Engineer: What surface of the target does this minibinder cover?

Analyst: It starts on a patch of strands and neighbouring loops in a Calx-beta domain-containing protein from Pseudomonas, and also reaches toward the protein's C-terminal end. All structures and outcomes here come from computed predictions, not binding measurements.

Engineer: The target sequence is: MTVEIALMSILKNSIKQSVAAGSCIGTIGSGVPFNAGLVELSEGTFPLPHGEAHVMFARQRAPSPDYSTKEIKLSFSKGLAAGRYNLTRGASEARITYLDNTNPDNPVIYTQNAGTAQLEYENGVFSGEVSVLVENNDDDQPRTLNILITFSASRNTVRSNRRRAALVAA

The 68-residue starting binder is: SEEEKEEEERSPLGQAILARAFYLRDEKGYGYKRAREDIGRYFNAKSPRLKQLIIRIAIIVWFDFPPQ

A model of the two together, with the target as the first chain:
Amino acid sequence: MTVEIALMSILKNSIKQSVAAGSCIGTIGSGVPFNAGLVELSEGTFPLPHGEAHVMFARQRAPSPDYSTKEIKLSFSKGLAAGRYNLTRGASEARITYLDNTNPDNPVIYTQNAGTAQLEYENGVFSGEVSVLVENNDDDQPRTLNILITFSASRNTVRSNRRRAALVAA
Amino acid sequence: SEEEKEEEERSPLGQAILARAFYLRDEKGYGYKRAREDIGRYFNAKSPRLKQLIIRIAIIVWFDFPPQ
Repeated sequence: MTVEIALMSILKNSIKQSVAAGSCIGTIGSGVPFNAGLVELSEGTFPLPHGEAHVMFARQRAPSPDYSTKEIKLSFSKGLAAGRYNLTRGASEARITYLDNTNPDNPVIYTQNAGTAQLEYENGVFSGEVSVLVENNDDDQPRTLNILITFSASRNTVRSNRRRAALVAA
Repeated sequence: SEEEKEEEERSPLGQAILARAFYLRDEKGYGYKRAREDIGRYFNAKSPRLKQLIIRIAIIVWFDFPPQ
């Protein structure tokens, strides 16, 4: 396959995936709605045993003039069957991180404490349902909240996340 | 702009902050907030621009590329 044919295939997939953009919808905390305006599928390399993984990224941006964001990353080790996976501390098959950037001078990061996800990667689509208690341990008393989401993410060629991956991979 | 933010992150200072953030996370086991505060002291961050750079880099380390 020539470079031009491969490039055209990438461009076609980009346009198609852009039109059929994914979703990530649910609640974070006590019934606070989460409805991501941006959902992307990518791949990442993580320390073993998590290893090579599919990565769903979801961002909700508050409307003008606030513009604050809430972001979720969920990674799922490649090659695993569709099924139910633990999201306990130290679980290695699936990992979730939540970024609350409501105050850009003091963003808050939460990681998994307890919960599960029903996950699947099939035909280029990463999808599932998540029910997890996440925690922030910045202070002596941990802050916790529940994340309940349903998501579907397809690969596209949107380059918004490329900048940070290139920065770290070097 | 986003291009300026990326240029700052790739700068020698940005790379030094990134290296220290990974060190604090992986070698010292620091959480995000403790590491951010340590980095601020270490680089004597007084300007808002430098404080924001530290915050952005800490998000890269703890959110974008979290540990096992």

Substitutions are always in the binder, and the residues they contact are the target's. I begin with Ile59Phe. Ile59, in helix 4, packs against Leu99 and Pro107. Where does this mutant land relative to the starting design?

Analyst: Below it in the predictions. Phe59 keeps Leu99 but trades Pro107 for Ile109. The binder shifts, gaining contacts around the target's Asp138 but losing hydrogen bonds to Asp105 and Asn106. The ring is probably too bulky here.

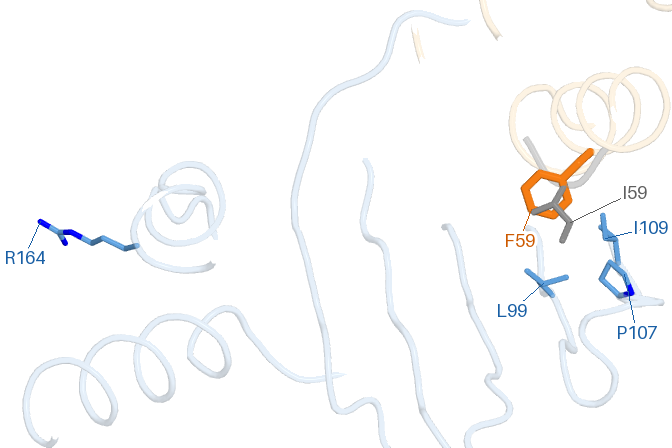
Ile59Phe beside the target's Leu99, Pro107 and Ile109, with the old side chain gray, the new one orange and target residues blue. Each close-up shows one of several predicted models, with close polar atoms joined by dashes; a bond that most other predictions lack is treated as absent in the text.

Engineer: In Leu18Ile/Arg36Tyr/Ile55Leu, Leu18 of helix 2 has no steady contact, Arg36 of helix 3 hydrogen-bonds to Asn106, and Ile55 of helix 4 rests on Asp105 and Pro107. Is this likely to strengthen binding?

Analyst: No, it is predicted to weaken it. Ile18 reaches Leu7 and Ile10 as the binder moves, but Tyr36 finds no steady partner and Leu55 keeps only Pro107. The binder's Gln52 also loses its hydrogen bond to Asp105. A looser hold on that target loop may be responsible, though no single substitution can be blamed.

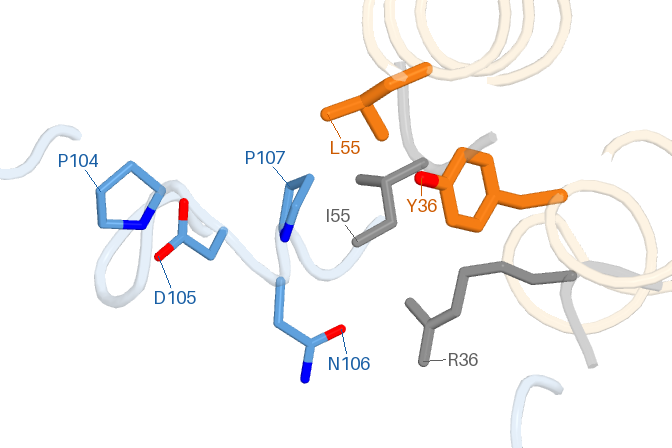
Ile55Leu and Arg36Tyr near the target's Asp105, Asn106 and Pro107.

Engineer: Pro66, in the binder's tail, lies against Phe46. Could Pro66Tyr weaken the interaction?

Analyst: Yes, the prediction is much weaker, with no reliable placement of the binder. Proline restricts the backbone, so it may hold the tail in shape, or tyrosine may simply not fit.

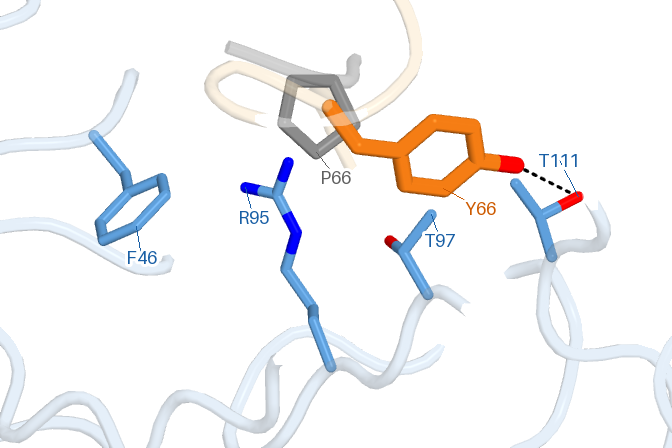
Pro66Tyr with the target's Phe46, Arg95 and Thr97.

Engineer: Glu3, in helix 1, has no lasting target contact. What does Glu3Arg do to affinity?

Analyst: It leaves predicted affinity about the same. Arg3 has no partner either, which probably explains the tolerance. The binder's Glu6 loses its salt bridge to Arg163 at no evident cost.

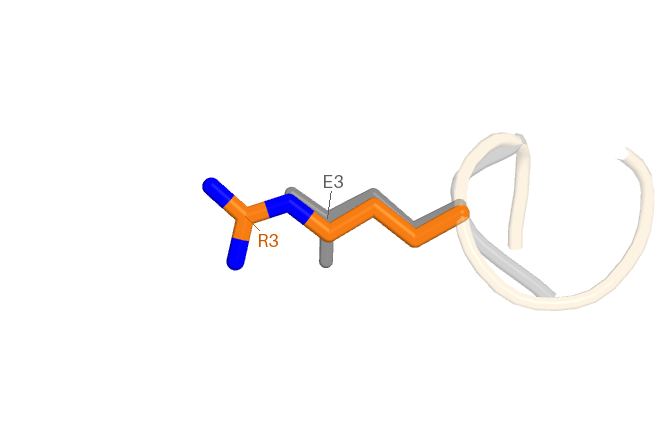
Glu3Arg, with the old binder laid onto the new pose and no target residue close enough to draw.

Engineer: Lys33, in helix 3, packs on Asp138, hydrogen-bonds to it through backbone and forms a salt bridge with Asp139. In the tail, Pro67 has a backbone hydrogen bond to Arg95, and Gln68 only grazes the surface. What does Lys33Tyr/Pro67Glu/Gln68Tyr do to the strength of the complex?

Analyst: It weakens the modelled complex greatly, leaving no dependable pose. Losing a positive charge beside the aspartates could matter, as could altering the tail, but this mutant cannot separate them.

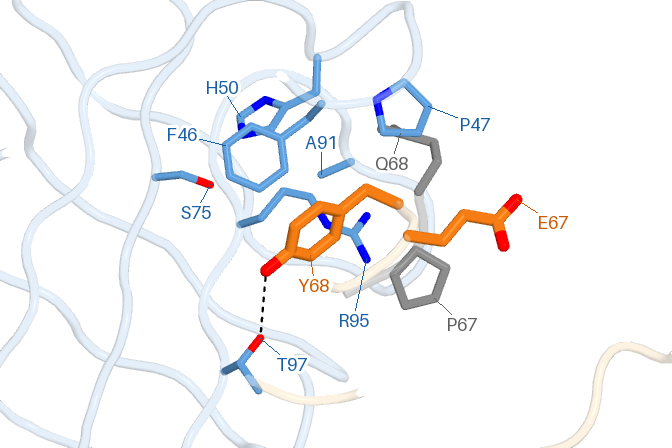
Gln68Tyr and Pro67Glu near the target's Phe46, Pro47 and Arg95.

Engineer: Lys5, in helix 1, makes no steady contact. Where does Lys5Glu land relative to the starting design?

Analyst: Above it in the predictions, so it becomes the current lead. Glu5 brushes Arg163, and the binder's Phe65 now packs on Phe46. An acid may suit that arginine better than lysine does, but the contact is too faint to explain the gain well.

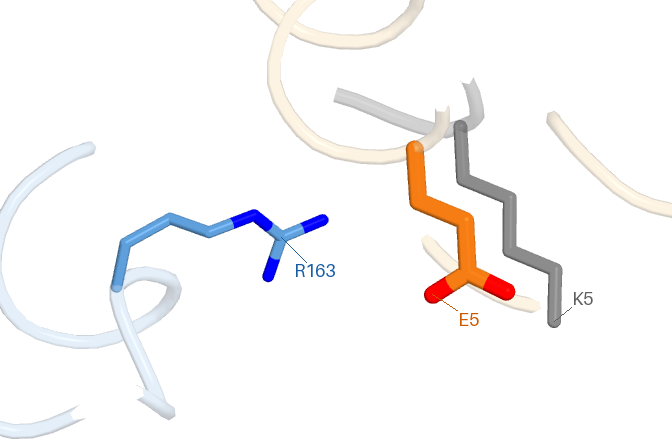
Lys5Glu near the target's Arg163.

Engineer: On that lead, Glu5 skims Arg163, Gln15 in helix 2 skims Leu167, and Pro67 has its backbone bond to Arg95. Is Glu5Asp/Gln15Ile/Pro67Asn likely to strengthen binding?

Analyst: Yes, the prediction improves, and all three are carried forward. Asp5 and Ile15 have no steady partners, and Asn67 only grazes Pro47 and Arg95. The binder shifts, bringing its Phe22 onto Leu7 and separating its Arg56 from the like-charged Arg163. That repositioning may be the benefit, but no one substitution earns the credit.

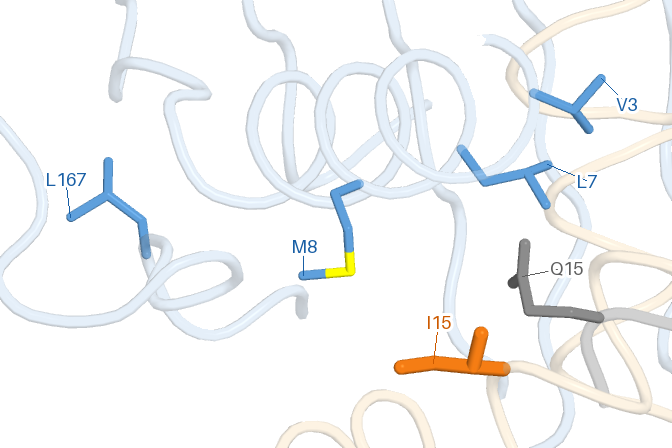
Gln15Ile with the target's Val3, Leu7, Met8 and Leu167.

Engineer: Phe65, in the tail, now sits against Ile10 and Asn13. Could Phe65Trp weaken the interaction?

Analyst: Yes, it is expected to. Trp65 lies on Gly44 and Phe46 instead, and the binder's Phe22 leaves Leu7 as the pose changes. The larger double ring may be hard to accommodate without displacing the binder.

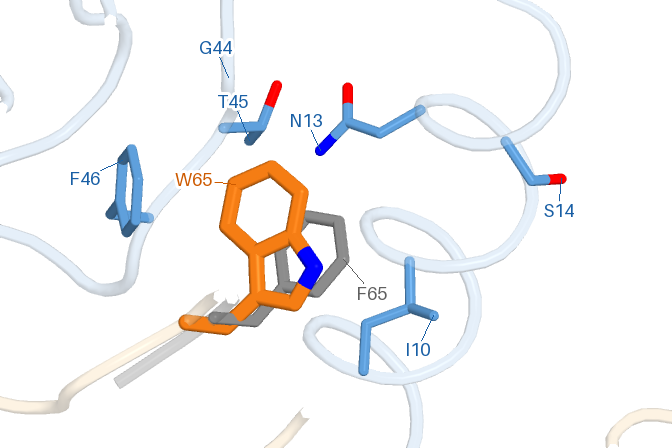
Phe65Trp among the target's Ile10, Asn13, Gly44 and Phe46.

Engineer: Tyr32, in helix 3, packs against Pro107 and Ile109. What does Tyr32Ala do to affinity?

Analyst: It raises predicted affinity greatly, giving a new current lead. Ala32 hardly reaches Ile109 or Asp138, but the binder resettles with its Arg36 on Pro107, its Trp62 on Ile109 and its Ile15 on Leu7. The tyrosine probably occupied space that other side chains use better, so a residue can make contacts and still be in the way.

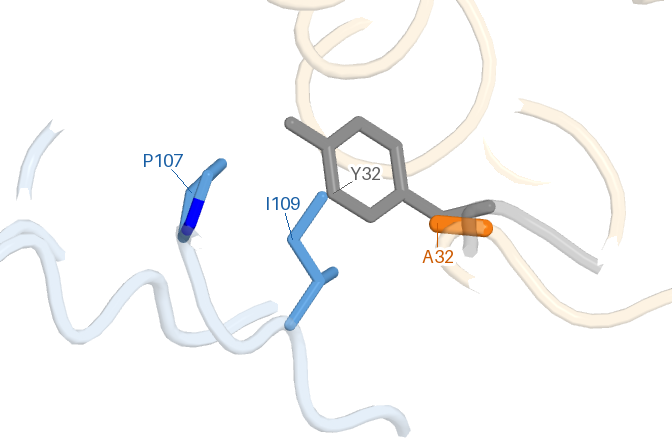
Tyr32Ala beside the target's Pro107 and Ile109.

Engineer: In this lead, Leu18 rests on Leu7. What does Leu18Phe do to the strength of the complex?

Analyst: Nothing notable in the prediction, so the lead stays. Phe18 has no steady contact, which suggests that this bit of packing is dispensable.

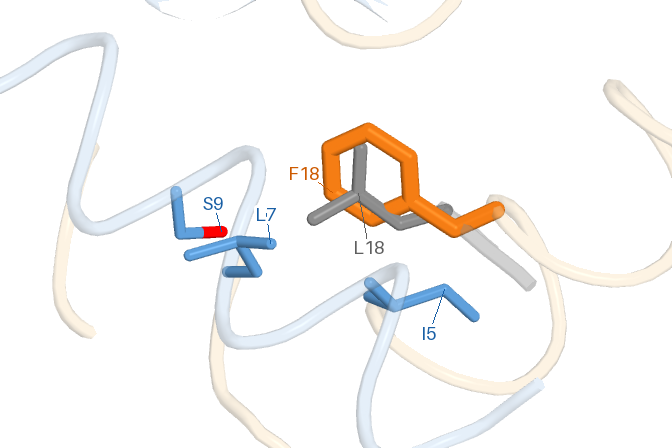
Leu18Phe near the target's Ile5, Leu7 and Ser9.

Engineer: Leu18Tyr/Phe63Trp/Gln68Glu changes Leu18 on Leu7, Gln68 on Arg95, and Phe63 in helix 4. Phe63 nestles among Phe57, Glu71, Ile72, Lys73, Thr97, Tyr98, Leu99 and Ile109, with a backbone hydrogen bond to Thr97. Where does it land relative to the current lead?

Analyst: Far below it, with no trustworthy pose predicted. Enlarging such an enclosed residue is a plausible cause, though the other substitutions could contribute.

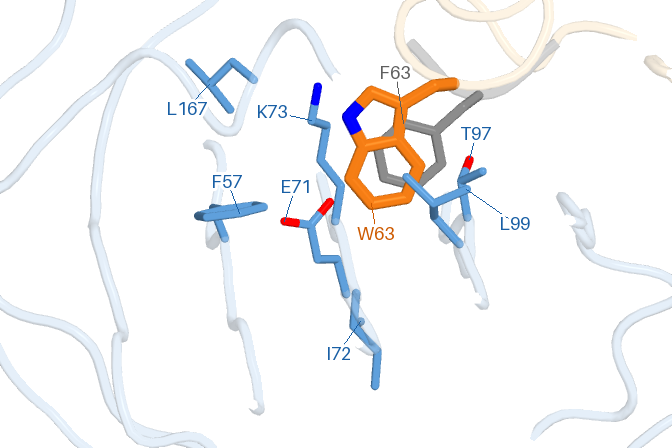
Phe63Trp with the target's Phe57, Lys73, Thr97 and Leu99.

Engineer: Glu6, in helix 1, just brushes Ser14, Phe63 fills that pocket, and Phe65 now leans on Phe46. Is Glu6Asn/Phe63Asn/Phe65Arg likely to strengthen binding?

Analyst: No, predicted binding is far weaker, and the binder's position is uncertain. Polar side chains replace both aromatic rings, probably sacrificing nonpolar packing, but the individual effects are unresolved.

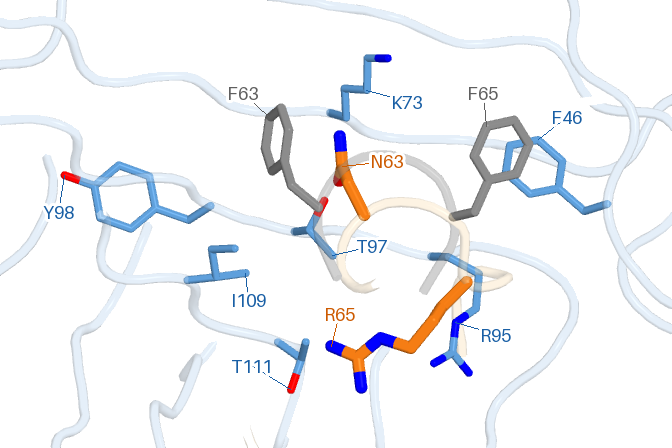
Phe63Asn and Phe65Arg, laid onto the earlier design's pose, near the target's Phe46, Lys73 and Thr97.

Engineer: Glu6Asn/Leu18Ile/Trp62Glu involves Glu6 near Ser14, Leu18 on Leu7, and Trp62 of helix 4 on Ile109. Could it weaken the interaction?

Analyst: Yes, severely, according to the prediction. Asn6 and Ile18 lack steady contacts. Glu62 still meets Ile109, but a charged group is a poor match for that nonpolar side chain, which may contribute. The binder's Phe63 also loses Ile109, and its Phe65 loses Phe46.

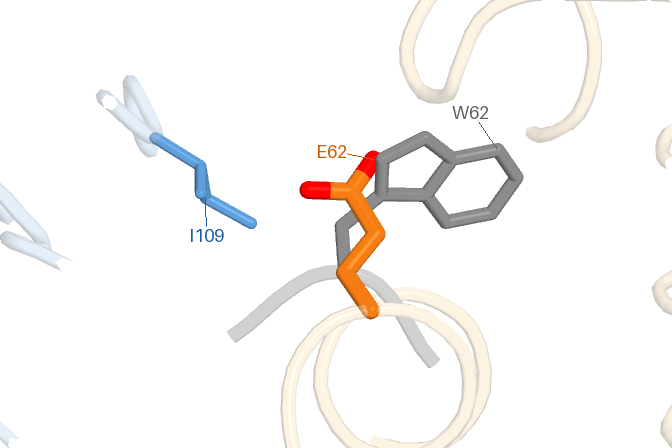
Trp62Glu beside the target's Ile109.

Engineer: Take Phe63Trp alone, in the pocket lined by Phe57, Lys73 and Leu99. What does it do to affinity?

Analyst: It sharply reduces predicted affinity. Trp63 keeps most of the pocket contacts but loses Ile109 and the backbone bond to Thr97. The binder's Ile59, Phe65 and Pro66 come off Leu99, Phe46 and Thr97, respectively. The pocket seems sized for phenylalanine, with a larger ring prying the neighbours away.

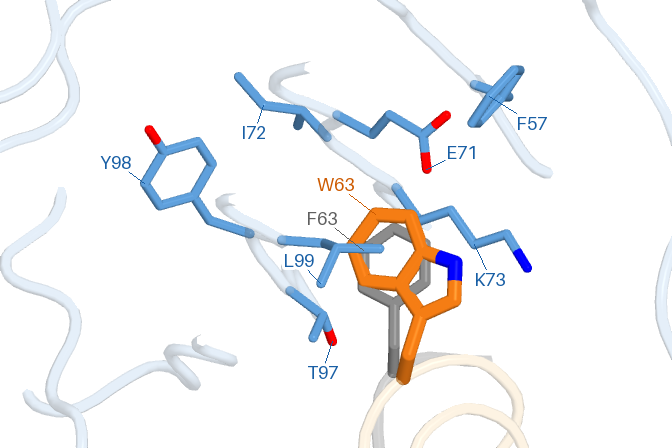
Phe63Trp amid the target's Phe57, Glu71, Ile72, Lys73, Thr97, Tyr98 and Leu99.

Engineer: Trp62 covers Ile109 in the lead. What does Trp62Leu do to the strength of the complex?

Analyst: It weakens the modelled complex greatly. Leu62 still touches Ile109, but the binder's Phe63 and Pro66 lose their hydrogen bond and packing with Thr97, despite new contacts from helix 3. Being nonpolar is apparently not enough, and tryptophan's broad ring may help seat the end of helix 4.

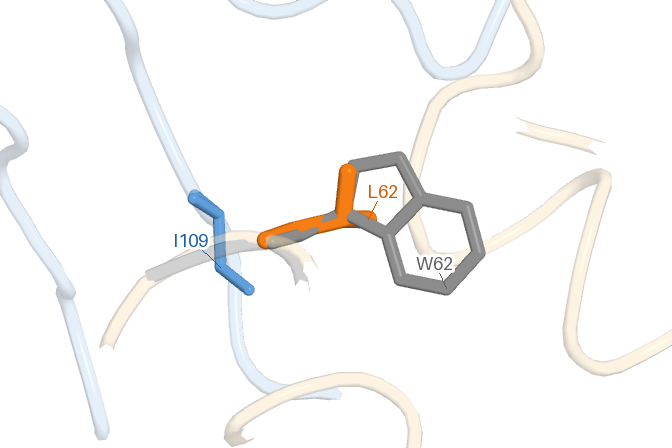
Trp62Leu against the target's Ile109.

Engineer: Lys33 still packs on Asp138 and bonds to it through backbone. Where does Lys33Glu land relative to the current lead?

Analyst: Below it in the predictions. Glu33 keeps both contacts and adds a salt bridge to Arg143, but it puts negative charge beside Asp138 and Asp139. That repulsion probably outweighs the new pairing.

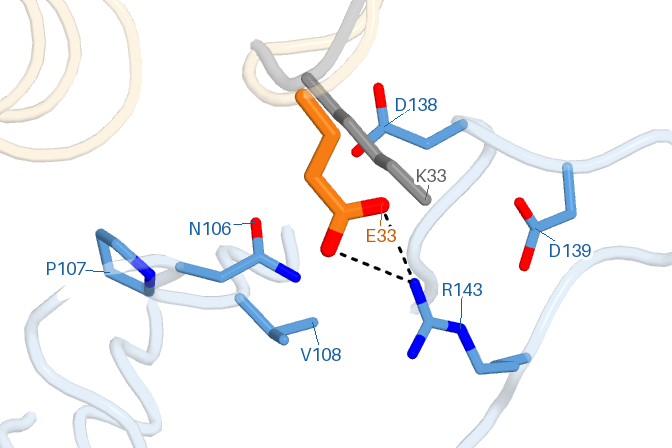
Lys33Glu near the target's Asp138, Asp139 and Arg143.

Engineer: Asp64, at the end of helix 4, forms a salt bridge with Lys73. Is Asp64Pro likely to strengthen binding?

Analyst: No, it is predicted to weaken it greatly. Pro64 only skims Phe46, Lys73 and Thr97. The binder shifts, its Trp62 leaves Ile109, and its Phe63 loses the bond to Thr97. Proline removes both the charge and a backbone hydrogen-bond donor, so lost pairing and a distorted helix end may both count.

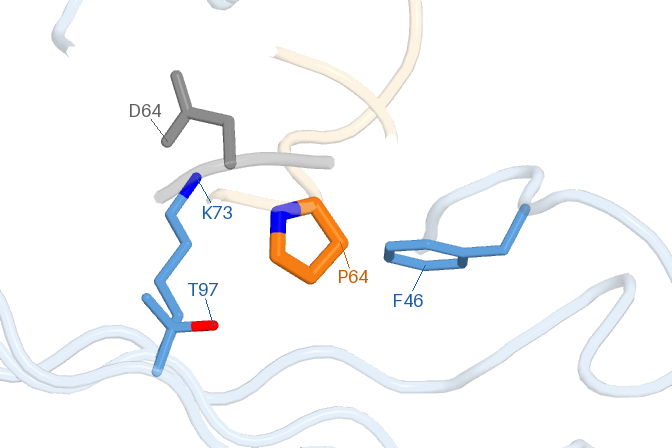
Asp64Pro with the target's Phe46, Lys73 and Thr97.

Engineer: Phe65 lies against Phe46. Could Phe65His weaken the interaction?

Analyst: Unlikely; predicted binding stays similar, and the lead is unchanged. His65 packs on Ile10 instead. Given the tryptophan result, a modest ring size may matter more here than a particular partner.

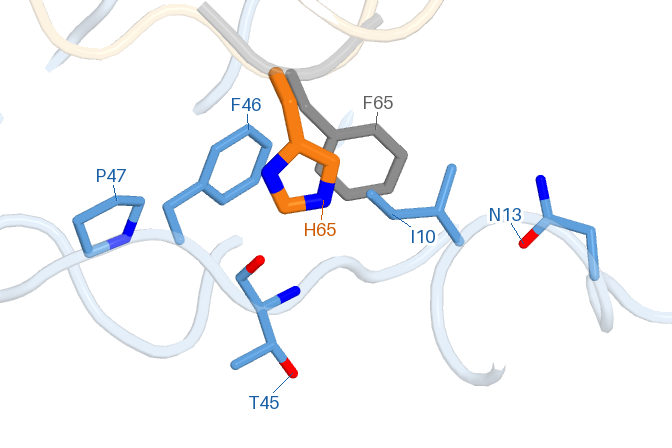
Phe65His near the target's Ile10, Asn13 and Phe46.

Engineer: Ile15 packs against Leu7. What does Ile15Val do to affinity?

Analyst: It leaves predicted affinity about where it is, so Ile15 stays. Val15 also reaches Leu7, suggesting that either branched nonpolar side chain will serve.

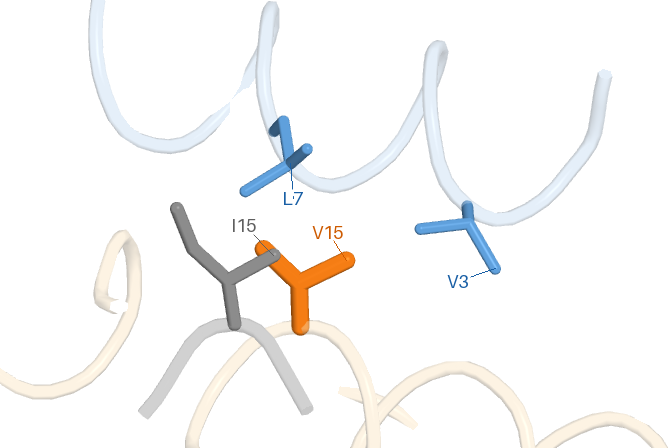
Ile15Val with the target's Val3 and Leu7.

Engineer: Which design comes out best overall?

Analyst: The lead carrying Lys5Asp/Gln15Ile/Tyr32Ala/Pro67Asn relative to the start. Its predicted binding is far better than the starting design's, and its interface is modelled with confidence. Its sequence is: SEEEDEEEERSPLGIAILARAFYLRDEKGYGAKRAREDIGRYFNAKSPRLKQLIIRIAIIVWFDFPNQ

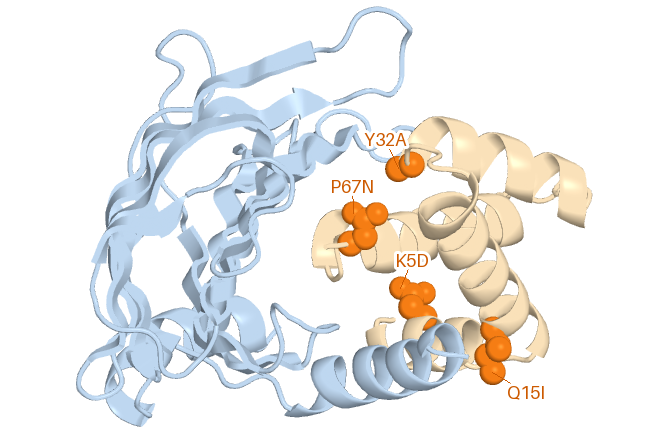
The whole final complex, with the target pale blue, the binder pale orange and side chains that differ from the start as orange spheres.

Engineer: What does this target want from a binder?

Analyst: The predictions favor an interface built around helix 4. They favor phenylalanine at 63 in the pocket among the target's strands, tryptophan at 62 over Ile109, aspartate at 64 paired with Lys73, and isoleucine at 59 against Leu99 and Pro107. In the tail, they favor proline at 66 and a modest ring at 65.

In helix 3, they favor a small residue at 32 and lysine over glutamate at 33, beside the target's aspartates. The best design also holds the target's Asp105 to Pro107 loop with Arg36, Gln52 and Ile55, although their separate contributions are untested. Positions 3, 15 and 18 tolerate the single substitutions tried.

The changes to avoid, on these predictions, are extra bulk at 32, 59, 63, 65 or 66, a smaller side chain at 62, negative charge at 33, and proline at 64.